Interviewer: The target is streptothricin acetyltransferase from Escherichia coli.

Target sequence: MKISVIPEQVAETLDAENHFIVREVFDVHLSDQGFELSTRSVSPYRKDYISDDDSDEDSACYGAFIDQELVGKIELNSTWNDLASIEHIVVSHTHRGKGVAHSLIEFAKKWALSRQLLGIRLETQTNNVPACNLYAKCGFTLGGIDLFTYKTRPQVSNETAMYWYWFSGAQDDA

Starting minibinder: RRRPLTLFELLKMSDDDAEEYRREGGKPYSLAERRIITRLMLQMLEKYGPGYDVDNPEDDPEFNRMVAKALAELAAAQ

Predicted starting complex, target first:
Amino acid sequence: MKISVIPEQVAETLDAENHFIVREVFDVHLSDQGFELSTRSVSPYRKDYISDDDSDEDSACYGAFIDQELVGKIELNSTWNDLASIEHIVVSHTHRGKGVAHSLIEFAKKWALSRQLLGIRLETQTNNVPACNLYAKCGFTLGGIDLFTYKTRPQVSNETAMYWYWFSGAQDDA
Amino acid sequence: RRRPLTLFELLKMSDDDAEEYRREGGKPYSLAERRIITRLMLQMLEKYGPGYDVDNPEDDPEFNRMVAKALAELAAAQ
Repeated sequence: MKISVIPEQVAETLDAENHFIVREVFDVHLSDQGFELSTRSVSPYRKDYISDDDSDEDSACYGAFIDQELVGKIELNSTWNDLASIEHIVVSHTHRGKGVAHSLIEFAKKWALSRQLLGIRLETQTNNVPACNLYAKCGFTLGGIDLFTYKTRPQVSNETAMYWYWFSGAQDDA
Repeated sequence: RRRPLTLFELLKMSDDDAEEYRREGGKPYSLAERRIITRLMLQMLEKYGPGYDVDNPEDDPEFNRMVAKALAELAAAQ
């Protein structure tokens, strides 16, 4: 598998595949030990991530290739607090469960370090249990939730925003 | 609707967009067709480098001939 820069308009052709079947959701609990997650089964439904056609001029798009076929993408930016931001990560349905998203996340770590950034931040939702499990396996920590981020958007008002962080080795010294 | 959609408008259609386009009499690309067109566009980028106009690939007669040939071959194989 090879990862290389692609034009944003080519990357956007994968956005129609940015959907999955929700079968479980997180319930988030706060204790004296921090955030604790439990899962709850739900009647299955399809989640579609709606993509804006407006691009961030500072973002960078990278494609994952298997046998010269574009099978996934990651869109990266930097934030004001010296973190990379994963804006989008999409894997083609034909290549899901084969380590493509994991490879794209590991690429994002190298990308962040090459730009002297101190880590990675991303936003996901309580109904995307598979992505959250992947981020945890990649060394990300749940750093925050927001109960009201989606309140005014009826299609997603029952979802809670979740903010996942990865920090390069500096946190061992804090 | 008299204005044809651009190539990227066709390649980026959600399932809801494609359903609406069909109701208007349009013919959306299948997933297999979109993957072929995207692969051909990446071949043009490799061949001509960063100077290739990725914003308006449907203005390129070479690209249009490649797409027409590849989609015809896909249809014949089905």

Designer: All structures and effects on binding here are computed, not measured.

Interviewer: What does L42I do in the binder's third helix?

Designer: Leu42 rests against the target's Val10 and Phe65. The substitution is predicted to be neutral, so the parent stays. Isoleucine keeps both contacts and adds target Leu70, suggesting that this hydrophobic patch accepts either shape.

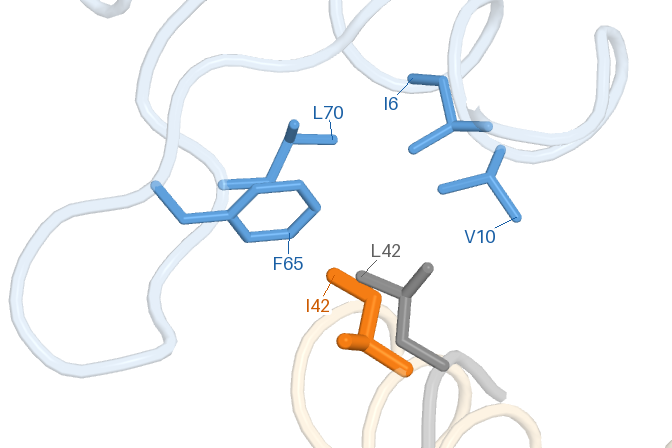
L42I, with the old side chain gray, the new one orange, and target Ile6, Val10, Phe65 and Leu70 blue. Only one of the repeated predictions is pictured each time, with dashes for its possible hydrogen bonds; the text follows the consensus of the predictions, so the two can differ.

Interviewer: And the smaller L42V?

Designer: Shortening that same leucine leaves predicted binding about the same, and the parent is retained. Valine holds target Phe65 but loses Val10, so the patch seems tolerant of size too.

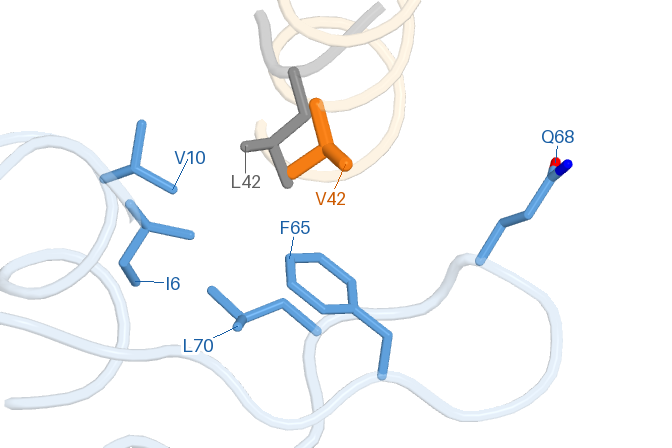
L42V beside target Val10, Phe65 and Leu70.

Interviewer: What about K12S, in the first helix?

Designer: Lys12 lies against target Glu12 and forms salt bridges with it and Asp53. Serine is predicted to impair binding, so lysine stays. The variant has no reliable pose, but a short, uncharged side chain presumably cannot engage those carboxylates as lysine does.

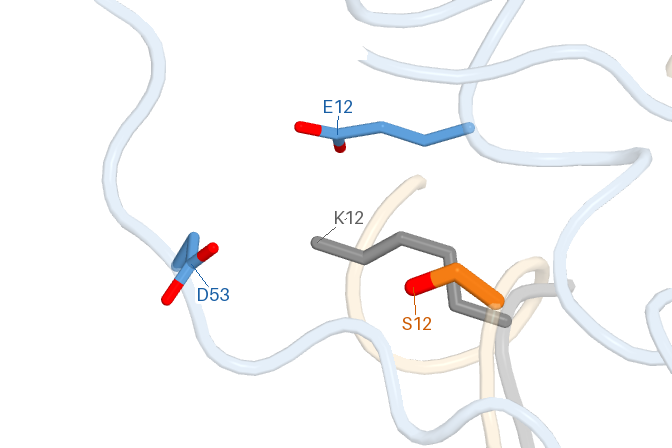
K12S with target Glu12 and Asp53.

Interviewer: How does R35Y fare in the third helix?

Designer: Arg35 pairs with the target's Glu17, hydrogen-bonds to Ser92 and leans on Thr94. Tyrosine is predicted to be strongly deleterious and is dropped. Its placement is uncertain, though a rigid, neutral ring probably replaces arginine's flexible reach and hydrogen-bond donors poorly.

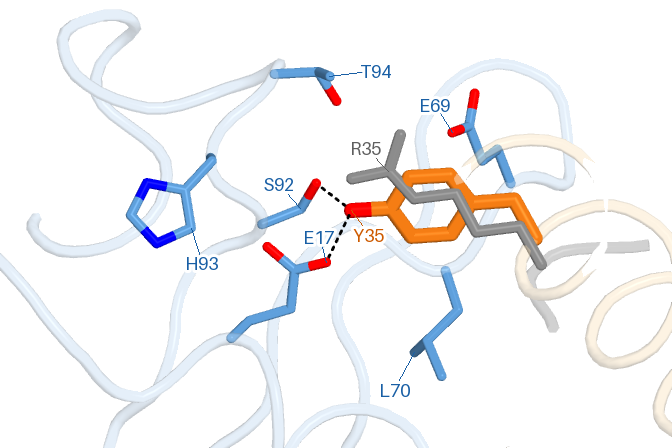
R35Y near target Glu17, Ser92 and Thr94.

Interviewer: What happens with S14N and W at position 45, L45W, together?

Designer: Ser14, in a loop, has no steady partner, while Leu45 in the third helix sits on target Pro7. The pair is predicted to improve binding and becomes the parent. Asn14 grazes target Ala16, and Trp45 stays on the proline, a ring that often suits aromatic faces. Binder Leu42 gains target Ile6, while binder Leu31 and Arg35 lose their hold on target Glu17, and binder Thr38 loses its hydrogen bond to target Thr13. Neither substitution can be credited alone.

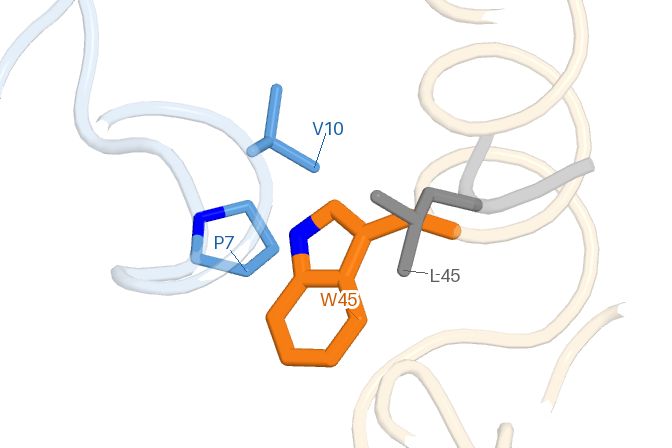
L45W with target Pro7 and Val10.

Interviewer: And T38V, in that same helix?

Designer: Thr38 now only brushes the target's Val10, Thr13 and Leu70. Valine is predicted to be beneficial and is carried forward. It settles against Thr13 and Leu70. With the hydrogen bond already gone, exchanging a hydroxyl for a methyl probably improves packing without adding bulk.

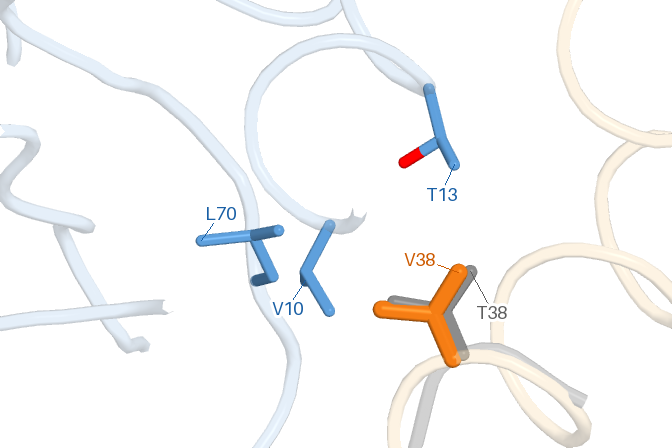
T38V among target Val10, Thr13 and Leu70.

Interviewer: The next step combines F8L, K12R and V54L. What follows?

Designer: Phe8, in the first helix, covers target Gln9, Val10 and Thr13. Lys12 hydrogen-bonds to target Gln9 and pairs with Glu12, and the binder's loop residue Val54 meets target Pro7. Together the substitutions are predicted to improve binding, giving a new parent.

Leu8 keeps only target Gln9, Arg12 bridges target Glu12 and Asp53, and Leu54 spans target Pro7 and Gln9. Binder Met41 and Asp55 also gain packing on target Val10 and Gln9, respectively. Longer reach at 12 and 54 may help, but the contributions cannot be separated.

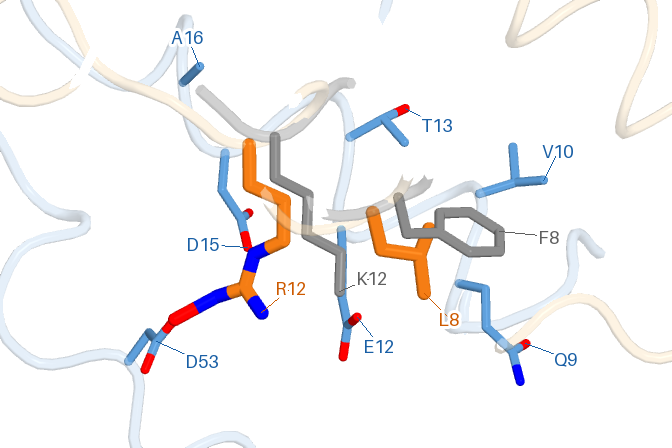
K12R and F8L with target Gln9, Val10, Glu12, Thr13 and Asp53.

Interviewer: What about L8T, L31T and L42V together?

Designer: Leu8 touches target Gln9, Leu31 in the third helix skims target Glu17 and Thr94, and Leu42 contacts target Pro7, Val10 and Phe65. This step is predicted to be deleterious and is discarded. Neither threonine finds a lasting partner, and Val42 loses Pro7. L42V alone is neutral in an earlier parent, which casts suspicion on the threonines without settling the matter.

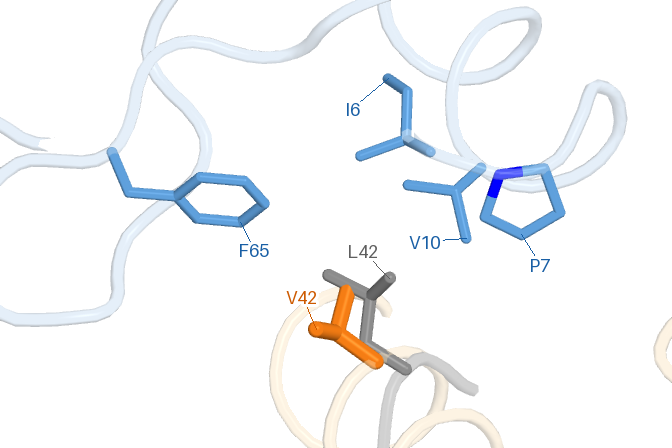
L42V with target Ile6, Pro7, Val10 and Phe65.

Interviewer: And L8H by itself?

Designer: Replacing the leucine on target Gln9 is predicted to impair binding, so Leu8 remains. Histidine shifts to target Glu12, touching it and forming a hydrogen bond. That polar contact apparently does not repay the lost nonpolar packing.

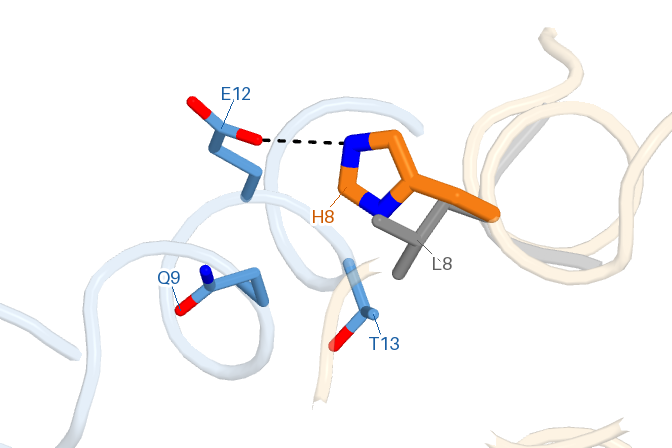
L8H near target Gln9, Glu12 and Thr13.

Interviewer: What does L11V do?

Designer: Leu11, in the first helix, presses on target Thr13. The prediction is neutral, and the parent stands. Valine hardly reaches Thr13, while binder Asn14 gains packing on target Ala16, perhaps compensating.

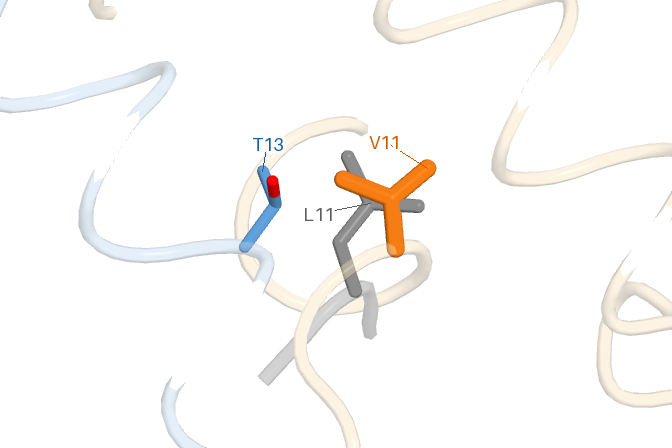
L11V beside target Thr13.

Interviewer: How about M13L, in the loop after that helix?

Designer: Met13 makes only glancing contact with target Ala16. Leucine is predicted to be beneficial and joins the parent. It touches Ala16 just as lightly, so its own contacts don't explain the gain. The effect may be indirect, since neighbouring binder Asn14 now rests on Ala16 and hydrogen-bonds to target Asp48.

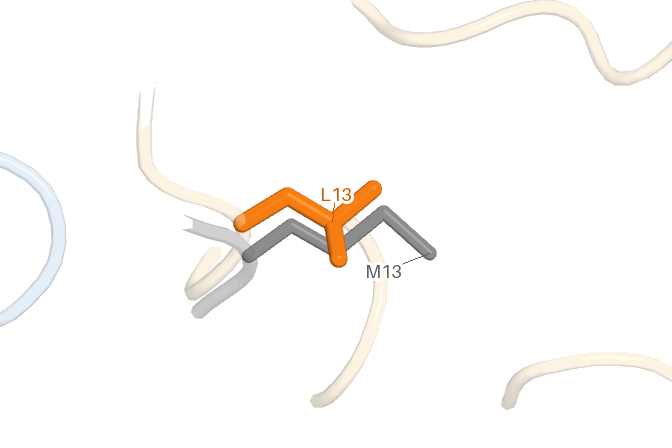
M13L, with no target residue close enough to be drawn.

Interviewer: What comes of R35T with L54Y?

Designer: Arg35 now hydrogen-bonds to target Ser92 and Thr94, and Leu54 lies across target Pro7 and Gln9. The combination is predicted to impair binding severely and is set aside. Thr35 has no stable contact, whereas Tyr54 keeps both partners. Binder Trp45 gains packing and a backbone hydrogen bond at target Val5, and binder Leu42 loses target Pro7. Given R35Y, losing arginine is the likelier cause, though this step doesn't isolate it.

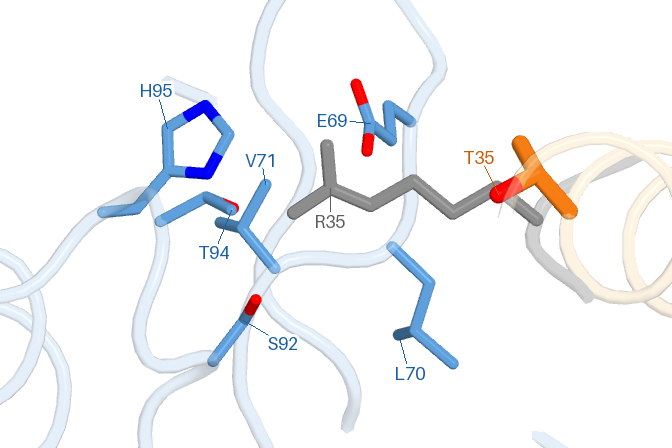
R35T near target Ser92, Thr94 and His95.

Interviewer: And D15W, in the second helix?

Designer: The binder's Asp15 forms a salt bridge with target Arg46. Tryptophan is predicted to be highly deleterious, so aspartate stays. The indole finds no steady partner, and binder Asn14 loses target Ala16 and Asp48. The charge pair plausibly anchors the adjoining loop.

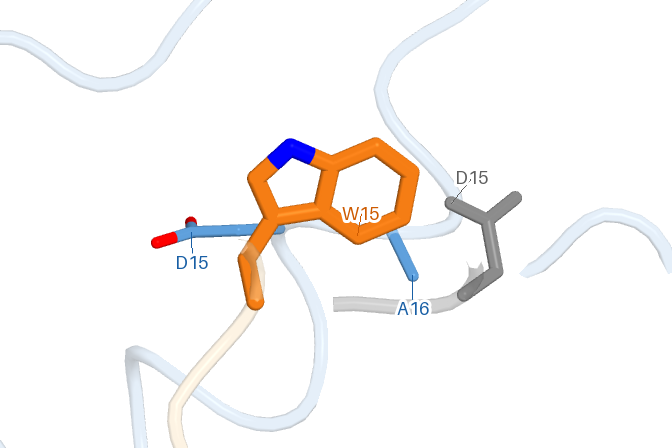
D15W, with the old binder laid onto the new pose, near target Asp15 and Ala16.

Interviewer: What about V38F?

Designer: Val38 sits against target Thr13. Phenylalanine is predicted to impair binding greatly and is not kept. It still meets Thr13, but binder Asn14 again loses both partners. The large ring may wedge the surfaces apart where valine fits.

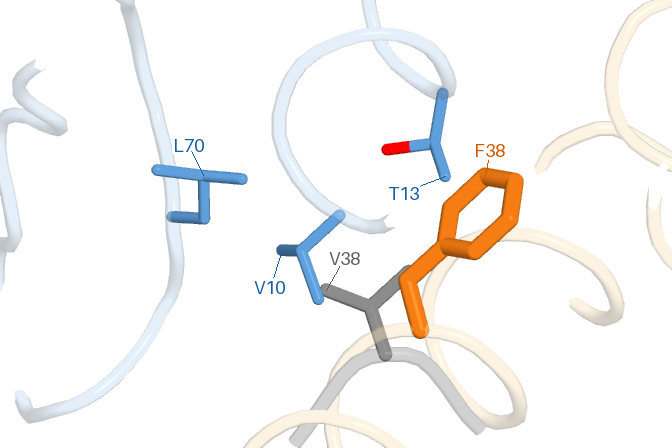
V38F among target Val10, Thr13 and Leu70.

Interviewer: And L11S?

Designer: Giving up the leucine on target Thr13 is predicted to be strongly deleterious here, leaving the parent unchanged. Serine still contacts Thr13, but binder Asn14 loses its bond to target Asp48 and binder Leu42 leaves target Pro7, while binder Met41 gains target Gln9. Since valine is tolerated, hydrophobic character probably matters more than that single contact.

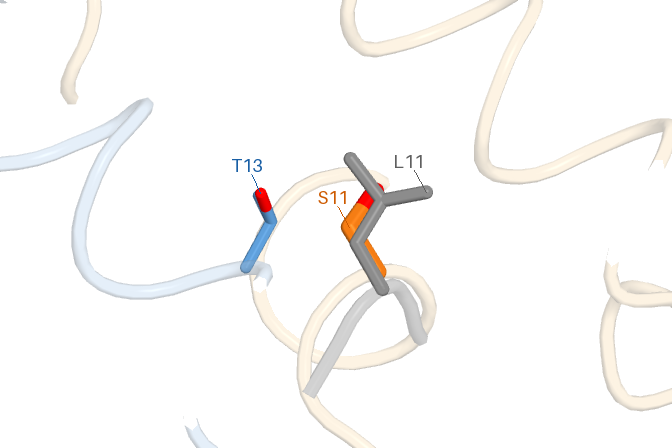
L11S beside target Thr13.

Interviewer: Which design comes out best?

Designer: The one carrying F8L, K12R, M13L, S14N, T38V, L45W and V54L, which together are predicted to improve binding greatly over the start, with a confidently modelled interface.

Its sequence: RRRPLTLLELLRLNDDDAEEYRREGGKPYSLAERRIIVRLMLQMWEKYGPGYDLDNPEDDPEFNRMVAKALAELAAAQ

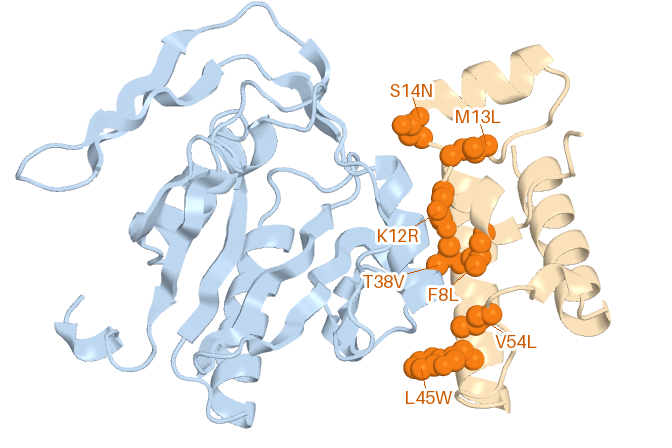
The final complex, with the target pale blue, the binder pale orange and side chains that differ from the start as orange spheres.

Interviewer: So what does this target want from a binder?

Designer: The predictions favor nonpolar packing supported by polar anchors. The anchors are Arg35 for target Ser92 and Thr94, Asp15 for target Arg46 (also paired with binder Asp16), and a positive side chain at 12 for target Glu12. Binder Asn14's bond to target Asp48 also appears worth preserving, with leucine preferred at 13.

For packing, they favor an aliphatic residue at 42 against target Phe65, and compact valine at 38 with leucine or valine at 11 near target Thr13. Leu8, Trp45 and Leu54 cover target Pro7 and Gln9, though each arrives alongside other substitutions. They disfavor removing the anchoring charges, placing polar residues at 8 or 11, and putting a bulky ring at 38.